Designing a minibinder against a Salibacter DUF1569 protein

Histidine is the most distinctive residue of this site on the DUF1569 domain-containing protein from Salibacter. It recurs along the helices there, next to loops rich in methionine, proline and branched hydrophobic side chains.

Target sequence: MTVDIHNKRKKAIDQLRSLSESAKPVFGIMTPQHMIEHLGETIIMSNGKVELPLMVEESNARATKEKIIDGEAPIPKGVVQPGSDRKLKELRFKSLKEAIDKLEKGLEAFDDYFINNPNSKPMHPIMGNLNHSEWIVFHNKHFKHHFEQFELLK

Starting minibinder, 80 residues: MTVEEIADKLFSIFARMVNGEEYEEAKKEAEKIFRKLDAETFYKVLYRASKKQKELTDEEKKKIYKVGVDVMGNDLMSNF

Predicted structure:
Amino acid sequence: MTVDIHNKRKKAIDQLRSLSESAKPVFGIMTPQHMIEHLGETIIMSNGKVELPLMVEESNARATKEKIIDGEAPIPKGVVQPGSDRKLKELRFKSLKEAIDKLEKGLEAFDDYFINNPNSKPMHPIMGNLNHSEWIVFHNKHFKHHFEQFELLK
Amino acid sequence: MTVEEIADKLFSIFARMVNGEEYEEAKKEAEKIFRKLDAETFYKVLYRASKKQKELTDEEKKKIYKVGVDVMGNDLMSNF
């Protein structure tokens, strides 16, 4: 069971549009709209709008990339640390539908960016510089992670 | 506020947290700033802040990163 935001994008978006606004996550604390806005925010890392620093040691970034991008490891599910005060970010859009529309436009901008900049390697703050195909792998696994969060995979 | 002004303010707040100076008050101040930023602005602020850290040791950077994660929750770590 996979998500393919590059070759099966319409299917992935249609699955997101099937969500009820009140759907509950099977792990973590996100609502559907928080999750979709989060996916869009992550797309921004890879579509040329921003530059990011590496936020971890280079050796840790290399190890994470090897496991998740080059290897078969999934993105880890969220962990509630003892004593942590987890909070949701403020929602940016007025509705779930609008959030999904913005996510779809963000994916289009991602494609356009790499059409115009095929050799670009935008920085992933946890995994280091990723090229176009590596970003697709990351986004596929990231979408799969959140599709599992809301039981969108059959 | 400009991206530069926000980055300066957050770096100052994070330094207070690293030194243990009014940690919970500083944390709340940073959280108010972080929660109101859209993602594009937030990422630009992170990039700008990283340039201010050039003269820090690896150990000092680890301490700044740790308090930054405390402010932002698990956004960069748990959702990937």

All structures and effects on binding were computed rather than measured. Each trial made replacements in the parent, the best design up to that point.

Trial 1 changed binder tyrosine 43 to isoleucine and leucine 76 to alanine, and the variant was predicted to bind far less avidly. Tyr43, in helix 3, had hydrogen-bonded to the backbone of target Glu41 and lain against Ile44, Met45, Val50 and Leu52. Leu76, in helix 4, had covered target Met55. The variant could not be placed reliably on the target. Both replacements removed hydrophobic surface, but their effects could not be separated.

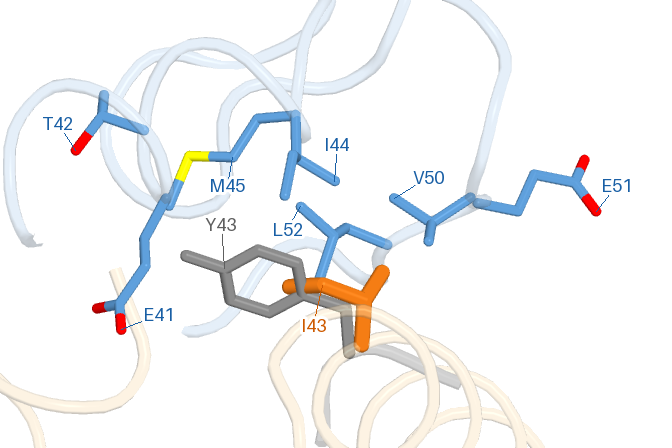
Tyrosine 43 to isoleucine, laid onto the parent's pose, with the old side chain gray, the new one orange, and target residues including Glu41, Met45 and Val50 blue. Dashes in these pictures mark polar contacts in a single prediction; a bond that most other predictions lack is treated as absent in the text.

Trial 2, alanine 39 to lysine in helix 3, was classed as affinity-reducing in the prediction. Both side chains rested on target Glu41, but the lysine formed no salt bridge with it and brought a positive charge near target Lys89, which probably repelled it.

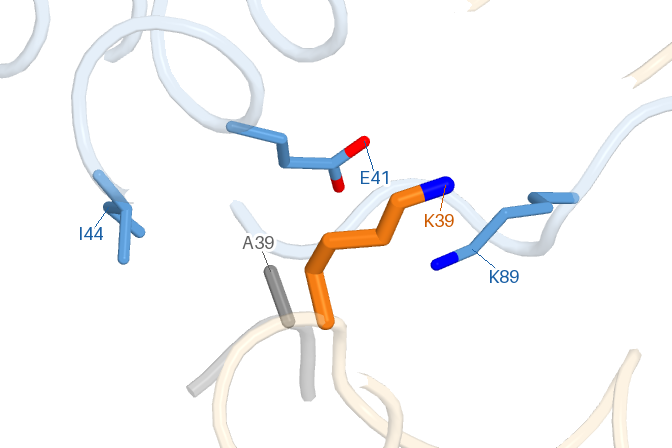
Alanine 39 to lysine, with target Glu41, Ile44 and Lys89.

Trial 3 changed asparagine 79 to leucine and phenylalanine 80 to threonine, leaving predicted binding about unchanged. In the binder's tail, Asn79 had made backbone hydrogen bonds to target His38 and His142, while Phe80 had lain on target Met45, His124 and Ile126. The pose shifted, with Leu79 meeting target Ile75 and Thr80 only grazing the surface. The tail apparently had more than one comparable arrangement, and the parent stayed.

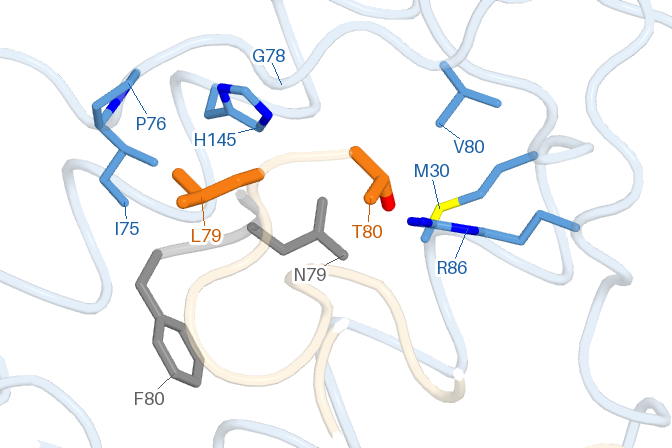
Asparagine 79 to leucine and phenylalanine 80 to threonine, with the parent laid onto the new pose near target Met30, Ile75 and His145.

In trial 4, computed affinity after changing phenylalanine 80 to histidine improved. The more polar ring left the hydrophobic patch for target Met30, and its backbone hydrogen-bonded to target Gln149. As the pose shifted, binder Leu76 reached target Pro125 and Ile126, and binder Tyr65 reached Glu57, although binder Lys44 left Val50. The gain may have come from this broader reseating. His80 was carried forward.

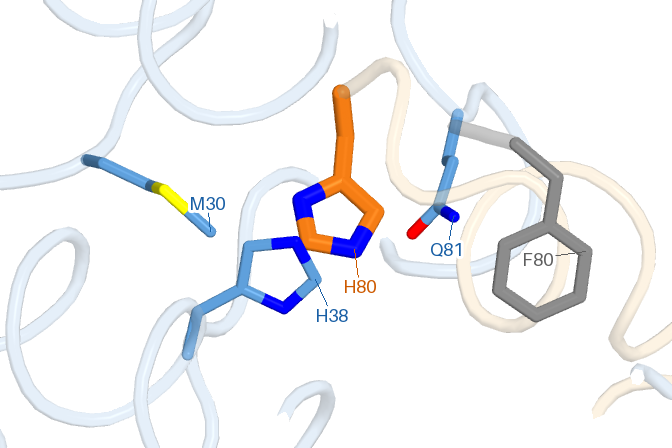
Phenylalanine 80 to histidine, with the parent laid onto the new pose near target Met30, His38 and Gln81.

Trial 5, methionine 77 to aspartate with histidine 80 to tyrosine, showed a loss of predicted affinity against the parent. Met77, in helix 4, had nestled against target Ile126 and Met127, a nonpolar surface poorly suited to a carboxylate, and Asp77 made only glancing contact. Tyr80 moved to target Ile29, Val80 and Arg86, giving up the bond to Gln149. Either change could have been responsible.

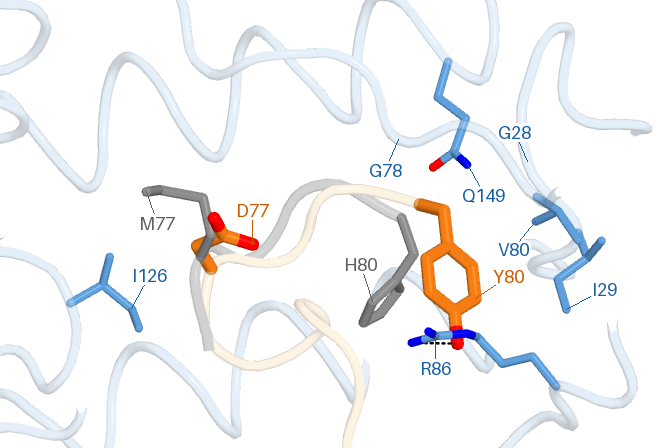
Methionine 77 to aspartate and histidine 80 to tyrosine, with target Ile29, Arg86, Ile126 and Gln149.

With tyrosine 47 to lysine and serine 78 to glycine, the trial 6 binder was expected to bind more avidly. Lys47, in helix 3, kept the tyrosine's contact with target Glu51 and added Pro53. Binder Gly78 lost the serine's hydrogen bond to target Thr42, but its backbone bonded to His146 as well as His142, and binder His80 gained a backbone bond to target His145. Glycine's flexibility may have helped the tail fit the histidines, though neither replacement was tested alone. Both were kept.

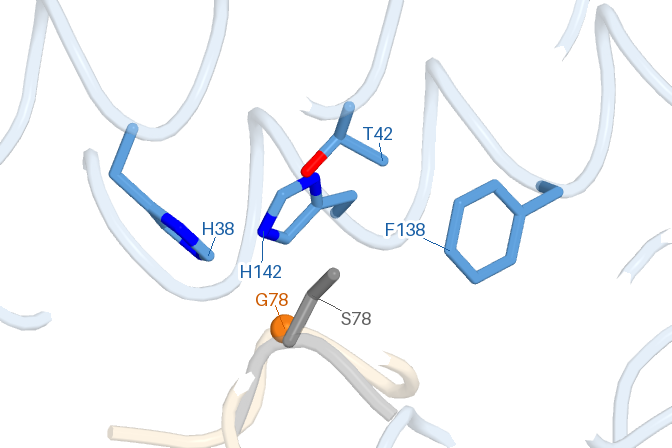
Serine 78 to glycine, with target His38, Thr42, Phe138 and His142.

Trial 7, serine 50 to arginine with glycine 68 to serine, was modelled as strongly affinity-reducing. Arg50, in helix 3, touched target Pro53 as the serine had, while binder Lys47 lost that proline and formed a salt bridge with target Glu51. Ser68, in helix 4, brushed target Met55 where glycine had made no lasting contact. Added bulk at either position may have disturbed the fit.

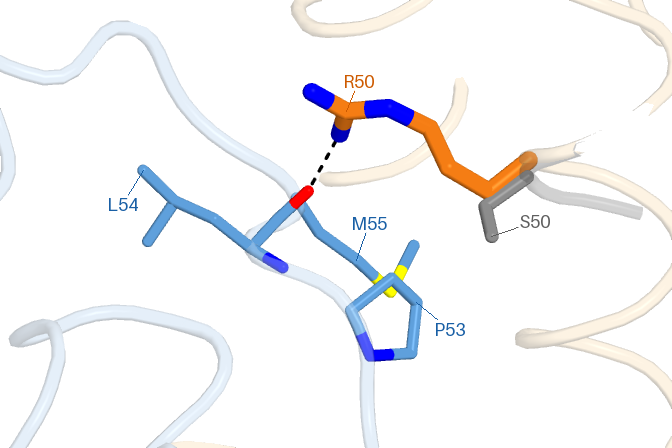
Serine 50 to arginine, with target Pro53, Leu54 and Met55.

Trial 8 changed lysine 28 to arginine in helix 2, and predicted binding stayed level with the parent. Arginine reached the backbone of target Gly83, where lysine had held no stable contact, but binder Leu76 lost target Met55. The new hydrogen bond brought no evident net benefit, and the replacement was dropped.

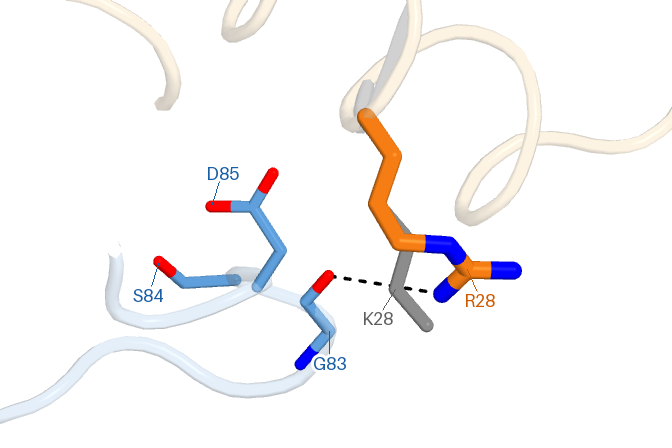
Lysine 28 to arginine, with target Gly83, Ser84 and Asp85.

In trial 9, computed affinity after changing serine 50 to arginine and asparagine 79 to leucine fell sharply. Arg50 stayed on target Pro53, which binder Lys47 again lost. In this parent, Asn79 hydrogen-bonded to the backbone of target Pro76 and Gly78. Leucine, lacking the side-chain amide, merely leaned on Pro76, and both bonds disappeared.

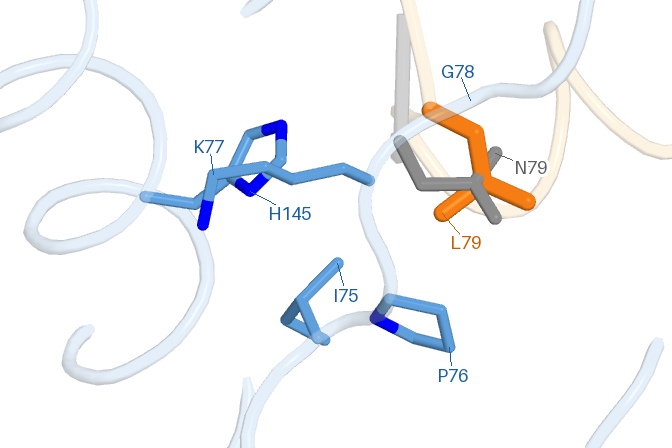
Asparagine 79 to leucine, with target Pro76, Lys77 and Gly78.

Trial 10, phenylalanine 34 to lysine in helix 2, showed a gain in predicted affinity. Both residues only skimmed target Lys89, so direct contacts did not explain it. Binder Arg35 gained a salt bridge with target Asp85, and binder Leu76 traded contact with target Met45 for a backbone bond to His124, suggesting an indirect effect. Lys34 joined the parent.

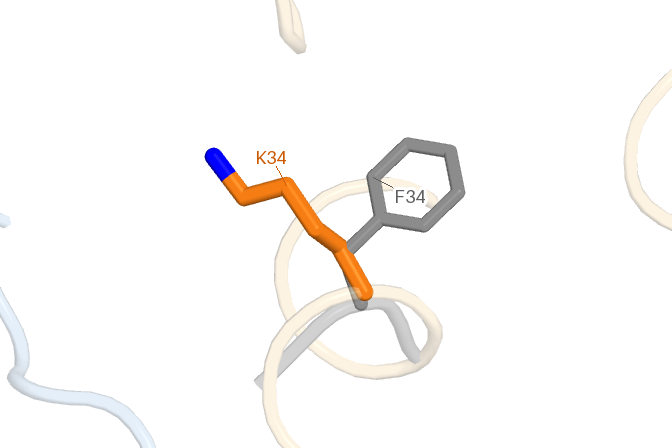
Phenylalanine 34 to lysine, with no target residue near enough to draw.

With glycine 73 to valine in helix 4, the trial 11 binder was predicted to bind much less avidly. Glycine had no regular partner, and valine scarcely reached target Ile126. Meanwhile binder Lys47, Leu76 and His80 lost contacts with target Pro53, Met55 and His145, respectively. A branched side chain here may have altered how the helix sat.

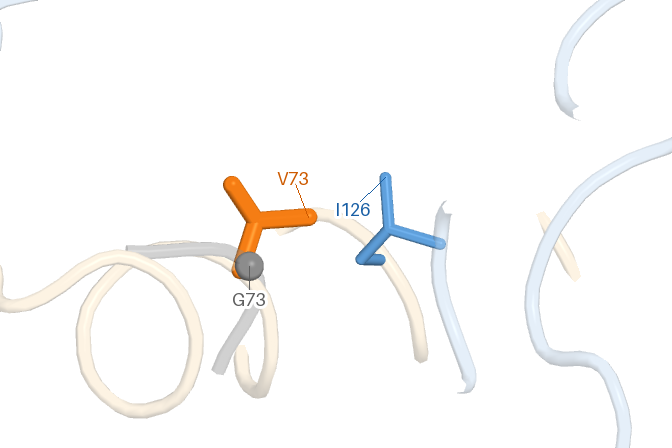
Glycine 73 to valine, with target Ile126.

Trial 12, valine 69 to phenylalanine in helix 4, was computed to be roughly affinity-neutral. The larger ring turned a faint contact with target Ile126 into a firm one, but binder Leu76 lost its bond to target His124, perhaps cancelling the benefit. Valine was retained.

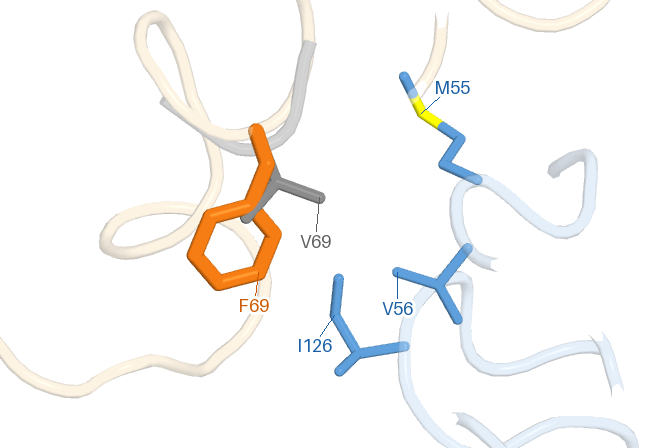
Valine 69 to phenylalanine, with target Met55, Val56 and Ile126.

Trial 13 changed serine 50 to arginine alone, and predicted binding weakened. Arg50 still met target Pro53, but binder Glu40, Lys47 and Leu76 lost target Val50, Pro53 and Met55, respectively. Gains elsewhere, including a salt bridge from binder Asp38 to target Arg92, did not compensate. This isolated a cost for arginine, probably from crowding beside the proline.

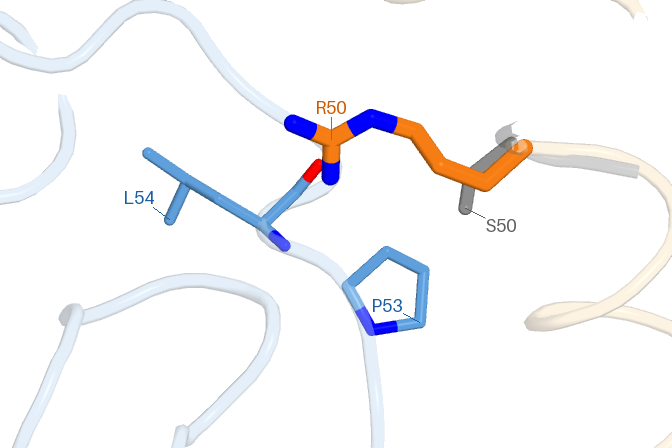
Serine 50 to arginine, with target Pro53 and Leu54.

In trial 14, modelled affinity after changing methionine 77 to leucine was essentially unchanged. The side chain moved from target Ile126 to Pro76, exchanging one nonpolar contact for another. Methionine stayed in the parent.

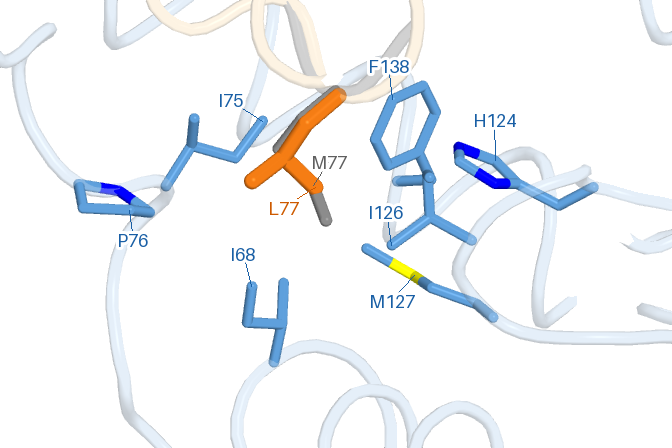
Methionine 77 to leucine, with target Pro76, Ile126 and Met127.

Trial 15, glutamate 31 to lysine in helix 2, showed no real change in predicted affinity. Glu31 had hydrogen-bonded to the backbone of target Asp85 despite their like charges. Lysine removed both the repulsion and the bond, which may have balanced out, and it was not kept.

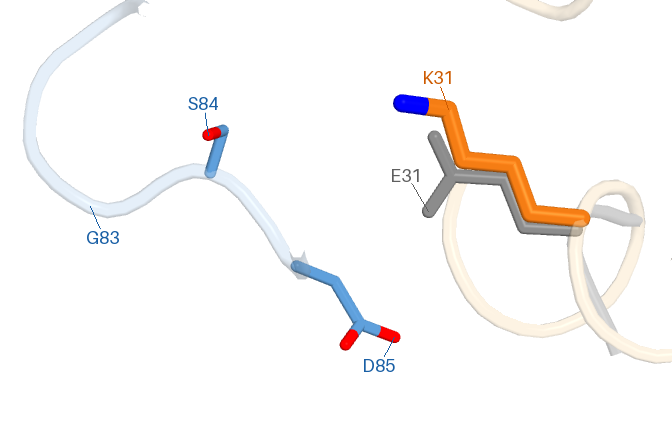
Glutamate 31 to lysine, with target Gly83, Ser84 and Asp85.

With serine 50 to arginine and methionine 77 to phenylalanine, the trial 16 binder was expected to bind far less avidly. Phe77 kept target Ile126 and added Thr64 and Met127. Arg50 remained on target Pro53, but binder Tyr43, Lys47 and Met72 lost packing against target Glu41, Pro53 and Met55, respectively. The drop exceeded that for arginine alone, suggesting that the ring added strain in this combination.

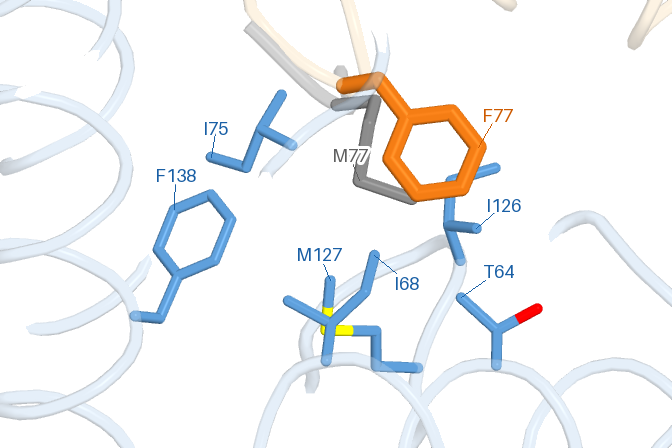
Methionine 77 to phenylalanine, with target Thr64, Ile126 and Met127.

Trial 17 repeated serine 50 to arginine with asparagine 79 to leucine, now in the Lys34 parent, and was modelled as strongly affinity-reducing. Arg50 added contact with target Met55 and a bond to the Leu54 backbone, yet binder Lys47 again left target Pro53. Leu79 exchanged the asparagine's hydrogen bonds for nonpolar contact with target Ile75 and Pro76, which apparently deepened the loss seen with arginine alone.

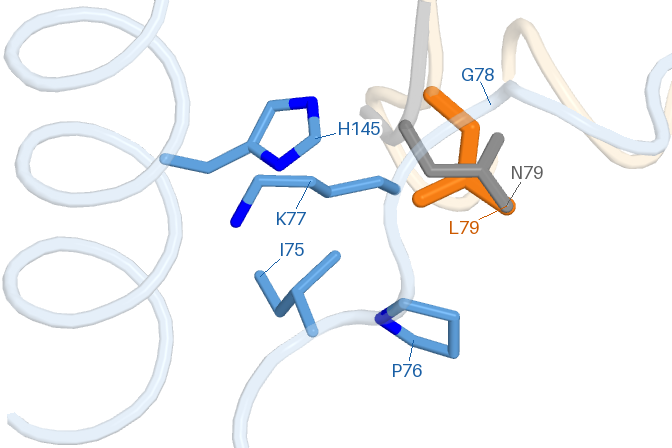
Asparagine 79 to leucine, with target Ile75, Pro76 and Gly78.

Trial 18 changed alanine 49 to leucine and asparagine 79 to leucine, and predicted binding weakened. Position 49, in helix 3, had no consistent target contact in either form. Leu79 again forfeited the bonds to the target loop, and binder Gly78 lost its bond to target His142. The tail was the likelier cause, though this was not isolated. Leucine's tolerance in trial 3 may have reflected the different tail and pose there.

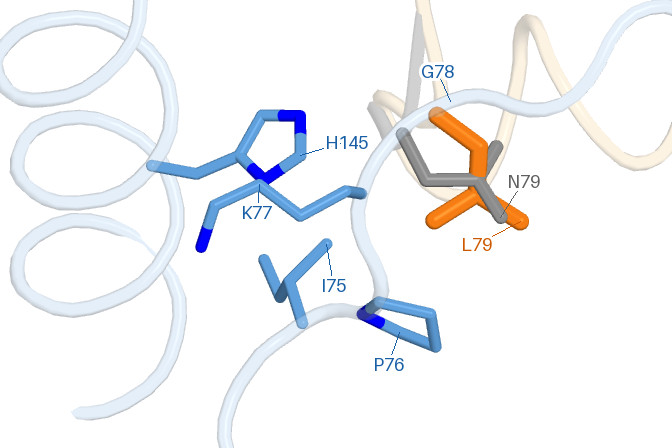
Asparagine 79 to leucine, with target Ile75, Pro76 and His145.

The best design came from trial 10 and was predicted to bind far better than the start, with a confidently modelled interface. It carried phenylalanine 34 to lysine, tyrosine 47 to lysine, serine 78 to glycine and phenylalanine 80 to histidine.

Final sequence: MTVEEIADKLFSIFARMVNGEEYEEAKKEAEKIKRKLDAETFYKVLKRASKKQKELTDEEKKKIYKVGVDVMGNDLMGNH

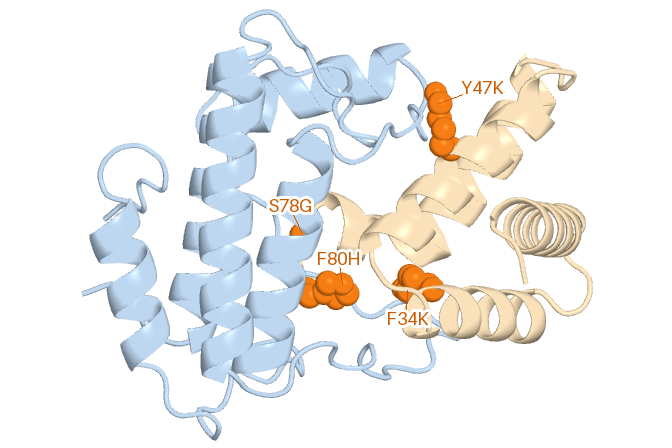
The final complex, with the target pale blue, the binder pale orange, and side chains that differ from the start as orange spheres.

Overall, the predictions favored a binder with large hydrophobic side chains at the center of its interface: Tyr43 against target Ile44, Met45, Val50 and Leu52, and Tyr65, Met72 and Leu76 around target Met55. Methionine or leucine suited binder position 77. They favored a flexible, polar tail of Gly78, Asn79 and His80, bonding largely through its backbone to target His142, His145, His146, Gln149 and the Pro76 loop. Lysine was preferred at binder position 34, beside the Arg35 salt bridge to target Asp85, and at 47 when introduced with Gly78.

The predictions disfavored arginine in place of the small binder Ser50, valine in place of Gly73, and lysine at 39 near target Lys89. Paired replacements that shrank binder positions 43 and 76, put aspartate or phenylalanine at 77, or removed Asn79 from the reseated tail also fared poorly. Added contacts seldom improved predicted binding when the hold on target Pro53 or Met55 was loosened.